Student: How does a nanobody grip a helical surface where greasy side chains lie among charged ones, most of them glutamates? It has to cover the hydrocarbon without leaving the charges short of partners.

The target is an Hpt domain-containing protein from an unclassified Paracoccus: MLDWGRIHELREEVGEDEFSLILDLFLDEVEGVVMRLAGREPARLASDLHFLVGCARNLGFRSFDRICVRSERLACNDRADEIRLDELIACYASSKRALFQGLQADQLGEGRWRA

The starting nanobody is: QVQLQESGGGLVQAGGSLRLSCAASERNLLIFTMGWFRQGPGKEREFAAAIKLRKGRTYYADSVKGRFTISRDNDKNTVYLQMNSLKPDDTAVYYCAASRDVNTDGVYDEEEYDYWGQGTQVTVSS

Predicted complex (target, then binder):
Amino acid sequence: MLDWGRIHELREEVGEDEFSLILDLFLDEVEGVVMRLAGREPARLASDLHFLVGCARNLGFRSFDRICVRSERLACNDRADEIRLDELIACYASSKRALFQGLQADQLGEGRWRA
Amino acid sequence: QVQLQESGGGLVQAGGSLRLSCAASERNLLIFTMGWFRQGPGKEREFAAAIKLRKGRTYYADSVKGRFTISRDNDKNTVYLQMNSLKPDDTAVYYCAASRDVNTDGVYDEEEYDYWGQGTQVTVSS
Repeated sequence: MLDWGRIHELREEVGEDEFSLILDLFLDEVEGVVMRLAGREPARLASDLHFLVGCARNLGFRSFDRICVRSERLACNDRADEIRLDELIACYASSKRALFQGLQADQLGEGRWRA
Repeated sequence: QVQLQESGGGLVQAGGSLRLSCAASERNLLIFTMGWFRQGPGKEREFAAAIKLRKGRTYYADSVKGRFTISRDNDKNTVYLQMNSLKPDDTAVYYCAASRDVNTDGVYDEEEYDYWGQGTQVTVSS
């Protein structure tokens, strides 16, 4: 579902002080585009999906990347009615939950033990 | 959408200097790389220079190393290309580009850039 190596690269690039802010900005943009997809506006569908592929790759959302690539391909080949937007939205939500669950575990550290 | 606007192009004699600027229409914290590509007459567009906006690491094509210097402003939404010791072979349309990809592997590859300016003409006369 997630590529934690890629998430670590993002953290290194932006620095610890800004990581939370940059991550929130990324997720806000993604969610804005996902909401627009739910409105099913045909003129923007392929470009919005292309945008989401780039975001998914930066965030390390492997499962979301794959469904966005497949959906973009469908949009570009006049098969937009075959796009499973419900599955795409659910995949994003699952990826976001997994991301924050993993970040919370990382904040607790590997060396944390019950004394 | 980020809009990129180039400026500073023009006509200059060989051996001369020009400074190109590229401004993003708005500050965008999710753009990690900005750079310059160029297309000479009858040639394919080629990489010239790029800079990582947060850390300032720079990248240059071999053909411009030592003559061109890329830099950024403090707000990280404007980049500059200082072009010194210009040659007629530097004649080209220069395009500003910006990338949302944190990965450095594709810095030289125009397919990795998400936003493009319309280009500014640089003509170097002999």

Tutor: Every structure and outcome here comes from computation, with nothing measured at the bench. Numbering runs sequentially along each chain, without an antibody scheme.

At the start, the binder's CDR1 lays L29, L30 and F32 over a hydrophobic patch formed by the target's L10, V14, I22, L25 and F26. In CDR2, R54 pairs with target E18, and K55 hydrogen-bonds to the backbone of target E12. In CDR3, R100 pairs with target E29 and D101 with target R6, while the backbones of R100 and V102 bond to target N58. Each round mutates the best design so far, the incumbent.

Student: Can L29->H, in CDR1, be regarded as beneficial for engaging the target?

Tutor: Yes, it is predicted to be beneficial, and becomes the incumbent. Leucine touches the target's I22 and L25, whereas histidine keeps only L25. The position evidently accepts a more polar side chain, but these contacts don't explain the gain.

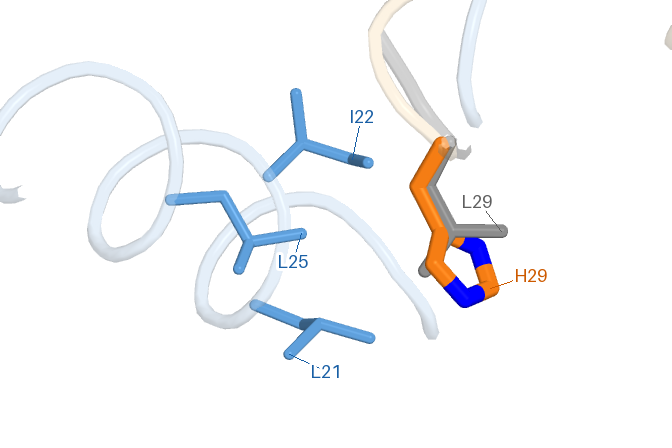
L29->H beside target L21, I22 and L25, with the old side chain gray, the new one orange and target residues blue. These views use one predicted model apiece and draw its polar contacts as dashes; only those that persist from model to model count as bonds in the text.

Student: Is the H29->W variant predicted to bind more strongly?

Tutor: No, it appears to bind far more weakly, so H29 stays. Histidine rests on target L25, but with tryptophan there is no reliable placement of the nanobody. Since leucine and histidine both fit, the larger double ring may be too bulky.

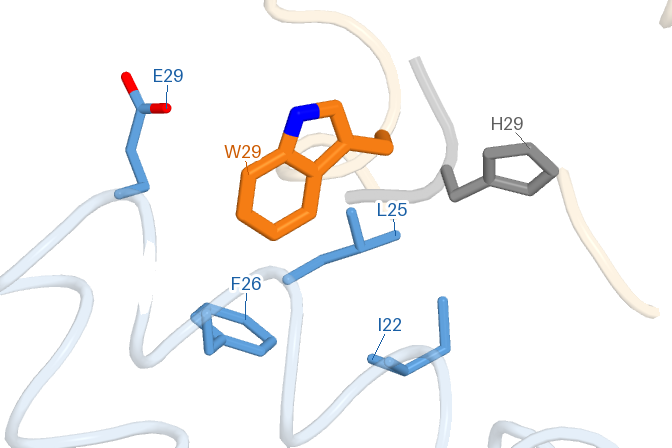
H29->W with target I22, L25, F26 and E29.

Student: In which direction do F32->L in CDR1 and N103->V in CDR3 push binding?

Tutor: Steeply downward in the prediction, and both are dropped. In the incumbent, F32 lies against the target's V14 and F26, and N103 against its R6. The variant has no trustworthy pose. Losing an aromatic ring or a polar amide could each matter, and the pair doesn't separate them.

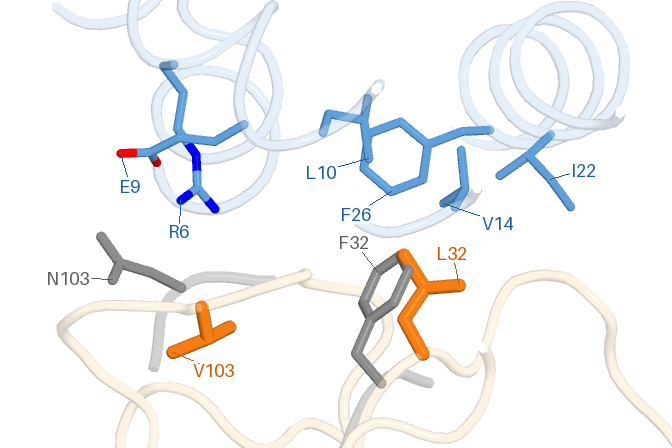
F32->L and N103->V with target R6, E9, L10, V14, I22 and F26.

Student: Do R100->F and V102->A, both in CDR3, benefit engagement?

Tutor: No, they are predicted to be detrimental, and neither is kept. Arginine forms a salt bridge with target E29 and leans on F51. Phenylalanine gives up the bridge and nestles among F26, F51, G54 and C55. Alanine keeps valine's contacts with target L10 and E13, and both positions still bond to N58 through their backbones.

Elsewhere, binder Q1 bonds to target D48, and binder R27 takes up E29 but comes near the like-charged target R36. Binder L30 loses touch with I22 and L25. The extra aromatic packing seems not to cover the losses, though either mutation could be responsible.

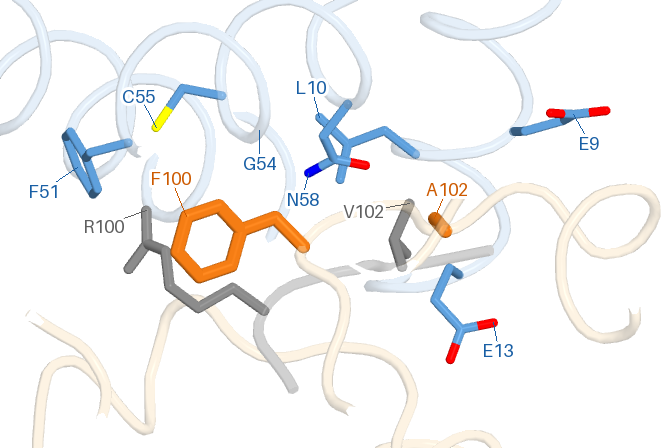
R100->F and V102->A with target E9, L10, E13, F51, G54, C55 and N58.

Student: Is L30->D, in CDR1, expected to bind more strongly?

Tutor: No, far more weakly, so leucine stays. It sits against the target's I22, L25, F26 and E29, and the aspartate variant cannot be placed with confidence. A carboxylate there would probably have to shed water against hydrocarbon while facing another negative charge.

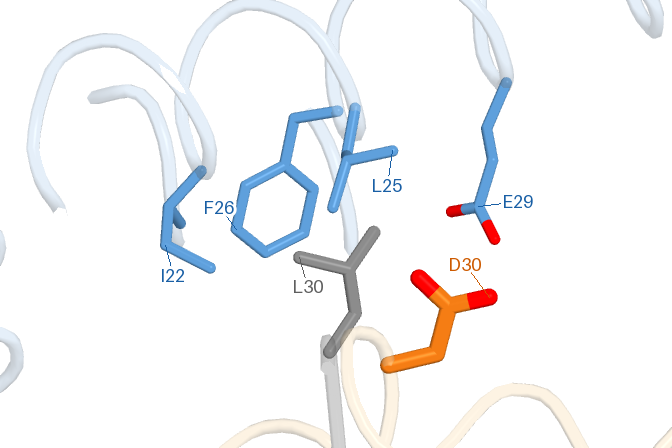
L30->D laid onto the earlier design's pose, with target I22, L25, F26 and E29.

Student: Which way does R100->M push binding?

Tutor: Downward, as modelled, and it is set aside. Methionine retains the contact with target F51 and the backbone bond to N58, but cannot pair with E29. Binder R27 again picks up that glutamate, and L30 again comes away from I22 and L25. Methionine resembles arginine's flexible stem without its charged tip, which suggests that the tip matters.

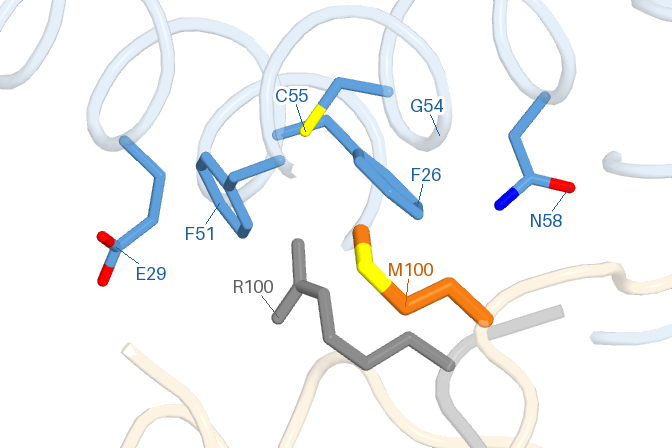
R100->M with target F26, E29, F51, G54, C55 and N58.

Student: Can R54->H, in CDR2, be considered beneficial?

Tutor: No, it is predicted to be inconsequential, so the incumbent keeps R54. Histidine still touches target V14 but loses the salt bridge with E18. Meanwhile, binder H29 and F32 gain contact with target I22 as L30 loses it, and F32 also reaches L10. Either that bridge is worth little or the rearranged packing offsets its loss.

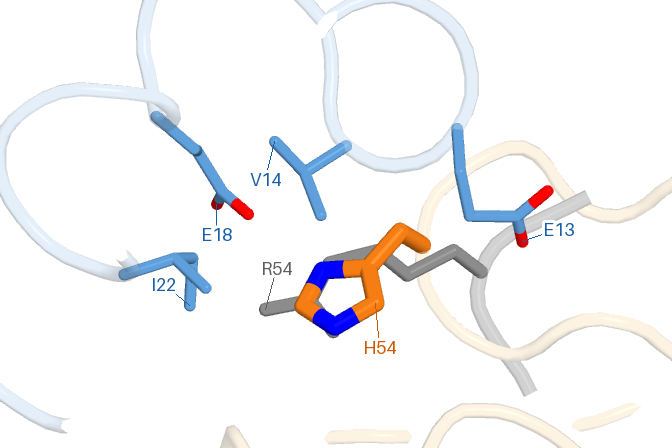
R54->H with target E13, V14, E18 and I22.

Student: Does the variant with K55->G in CDR2 and D101->F in CDR3 look like a stronger binder?

Tutor: No, it is predicted to bind far more weakly and is discarded. K55 bonds to the backbone of target E12, and D101 pairs with target R6. Neither replacement side chain can do the same, and no dependable pose emerges. The cost can't be assigned to either mutation alone.

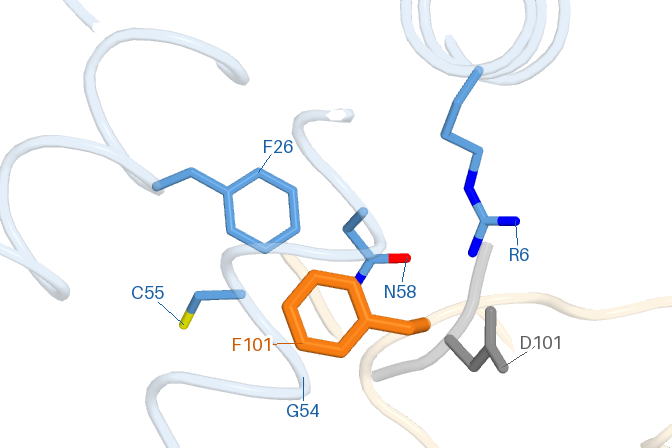
D101->F laid onto the earlier design's pose, with target R6, F26, G54, C55 and N58.

Student: Where does L30->N move binding?

Tutor: Sharply downward in the prediction, so L30 remains. Leucine's seat on target I22, L25, F26 and E29 gives way to an uncertain placement. Asparagine is neutral, so charge repulsion can't be the whole story with aspartate. Both results suggest that this patch needs a nonpolar partner.

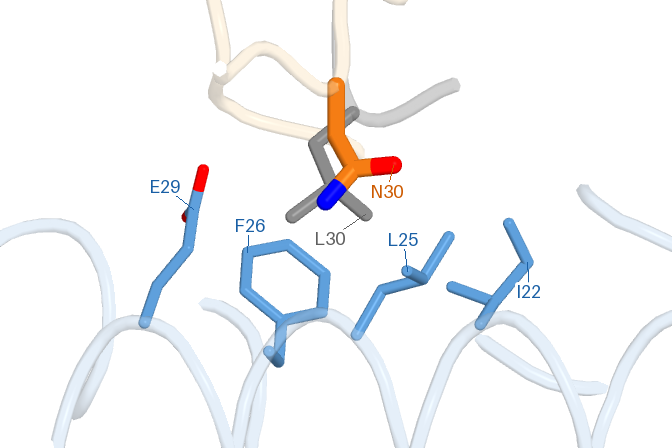
L30->N laid onto the earlier design's pose, with target I22, L25, F26 and E29.

Student: Is R100->Y beneficial for engagement?

Tutor: No, it is predicted to be severely detrimental, and arginine stays. The incumbent's contacts with target E29, F51 and N58 have no reliable counterpart, because the variant's pose is unresolved. Tyrosine's hydroxyl can hydrogen-bond, but it supplies no positive charge for E29, which may be the trouble.

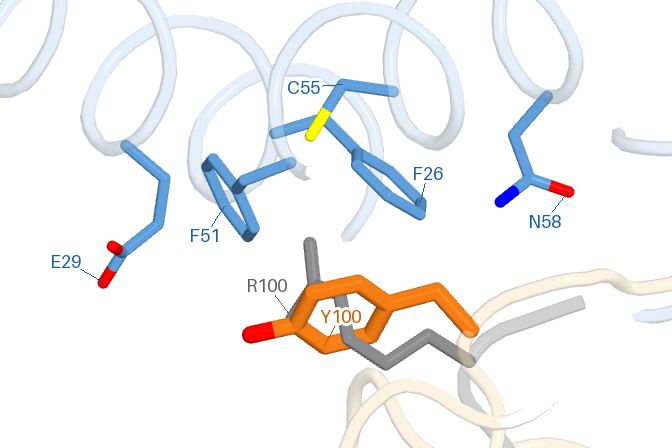
R100->Y with target F26, E29, F51, C55 and N58.

Student: Is K52->R, in CDR2, predicted to bind more strongly?

Tutor: Yes, it appears to, and it joins H29 in the new incumbent. Lysine only grazes target E13, while arginine forms a salt bridge with it. The charge is unchanged, so the advantage probably lies in the reach and broad bonding face of the guanidinium group. New contacts also appear between binder H29 and target I22, binder F32 and target E13, and binder V102 and target F26.

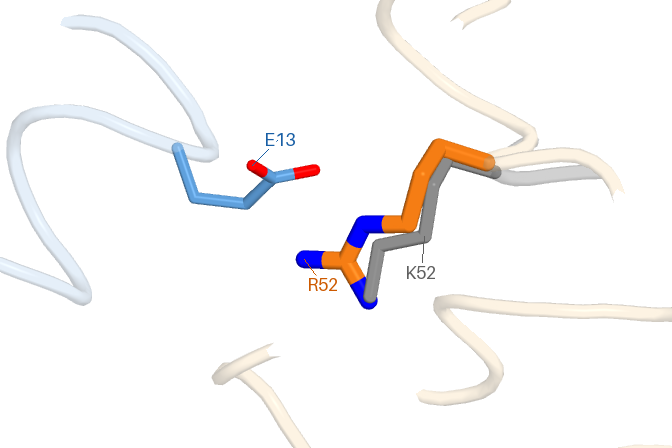
K52->R with target E13.

Student: In which direction do L30->S and R100->P take binding?

Tutor: Far downward, as computed, and neither is carried forward. L30 covers the patch around target F26, and R100 holds E29, F51 and N58. The variant has no credible pose. Serine is small and polar, and proline lacks both the charge and a backbone NH, so either could be to blame.

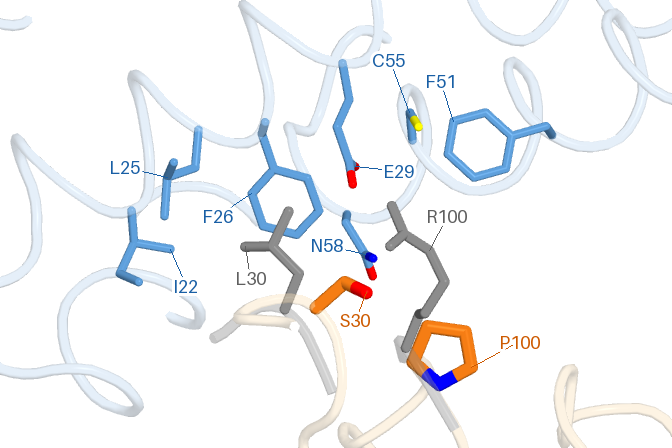
L30->S and R100->P laid onto the earlier design's pose, with target I22, L25, F26, E29, F51, C55 and N58.

Student: Can D101->N and N103->H, both in CDR3, be regarded as beneficial?

Tutor: Yes, the pair is predicted to be beneficial, and both enter the incumbent. By this stage D101 has lost its bridge to target R6 and merely brushes N58, as does its replacement. N103 hardly reaches target R6 and E9, whereas histidine lies against R6, E9 and N58, hydrogen-bonding to E9 and to the N58 backbone.

Binder D105 now pairs with target R6, and R54 meets E13, while the F32 contact with E13 and the V102 contact with F26 disappear. A ring that can both pack and hydrogen-bond suits this polar corner, but neither mutation is tested alone, so the credit belongs to the pair.

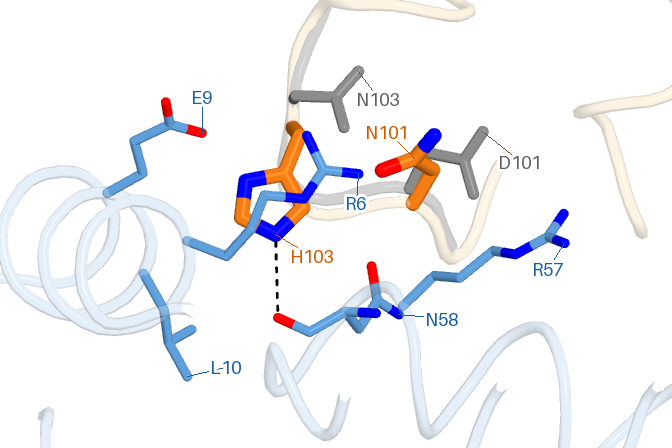
N103->H and D101->N with target R6, E9, L10, R57 and N58.

Student: Is R100->I expected to bind more strongly?

Tutor: No, it appears far weaker and isn't kept. Isoleucine preserves the contact with target F51 and the backbone bond to N58, but the E29 bridge goes. Binder L30 also loses target I22, while F32 regains E13. Hydrophobic contact alone again seems insufficient here.

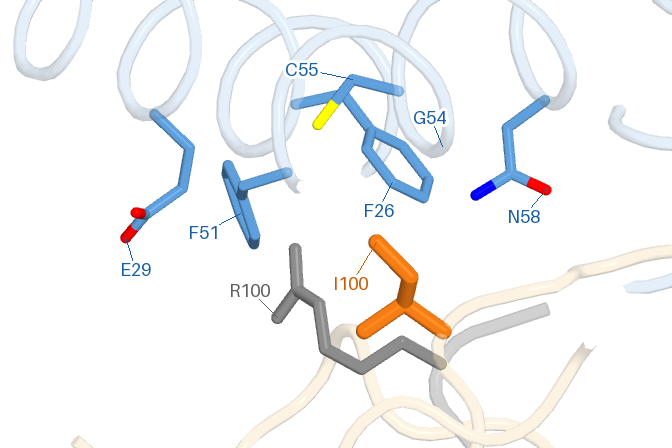
R100->I with target F26, E29, F51, G54, C55 and N58.

Student: Which way does R100->Y push binding in the present incumbent?

Tutor: Strongly downward in the prediction, so R100 stays. This time there is a pose to read. Tyrosine holds target F51 and the backbone bond to N58 without the E29 bridge, and L30 and F32 change contacts just as they do with isoleucine. Every replacement at 100 removes the positive charge and fares worse, which points to that bridge as important.

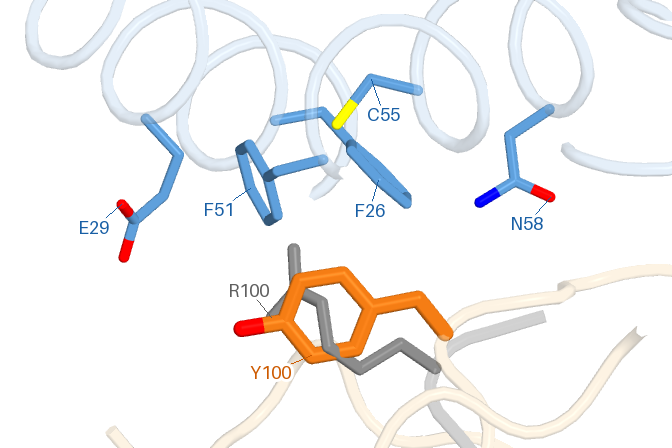
R100->Y with target F26, E29, F51, C55 and N58.

Student: Which design comes out best overall?

Tutor: The one carrying L29->H, K52->R, D101->N and N103->H. It is predicted to bind far better than the start, with a confidently modelled interface.

Its sequence is: QVQLQESGGGLVQAGGSLRLSCAASERNHLIFTMGWFRQGPGKEREFAAAIRLRKGRTYYADSVKGRFTISRDNDKNTVYLQMNSLKPDDTAVYYCAASRNVHTDGVYDEEEYDYWGQGTQVTVSS

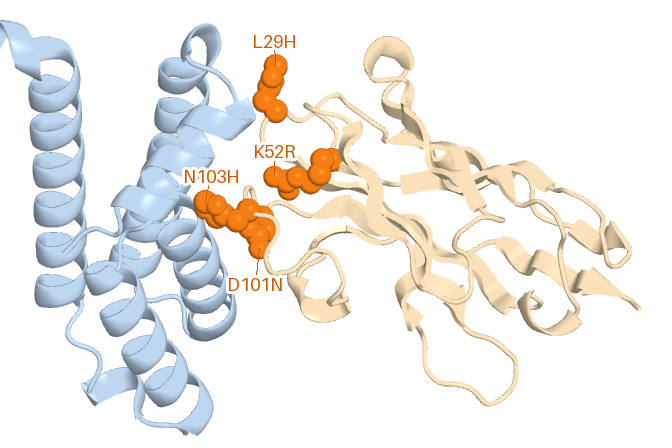
The whole final complex, with the target pale blue, the binder pale orange and side chains that differ from the start as orange spheres.

Student: So what does this target want from a binder?

Tutor: The predictions favor a hydrophobic anchor flanked by well-placed charges. Binder position 30 wants a nonpolar side chain like leucine against target I22, L25 and F26. Position 100 wants arginine, pairing with E29 while resting on F51. Arginine also beats lysine at 52, opposite target E13. Histidine is favored at 29, for unclear reasons, and at 103 alongside N101, where it bonds to target E9 and N58.

Binder F32, K55 and V102 also line the interface and are prudent to keep, though they are only ever changed in pairs with other residues. Position 54 tolerates histidine in place of arginine. The predictions argue against polar or acidic side chains at 30, uncharged ones at 100, and a ring as large as tryptophan's at 29.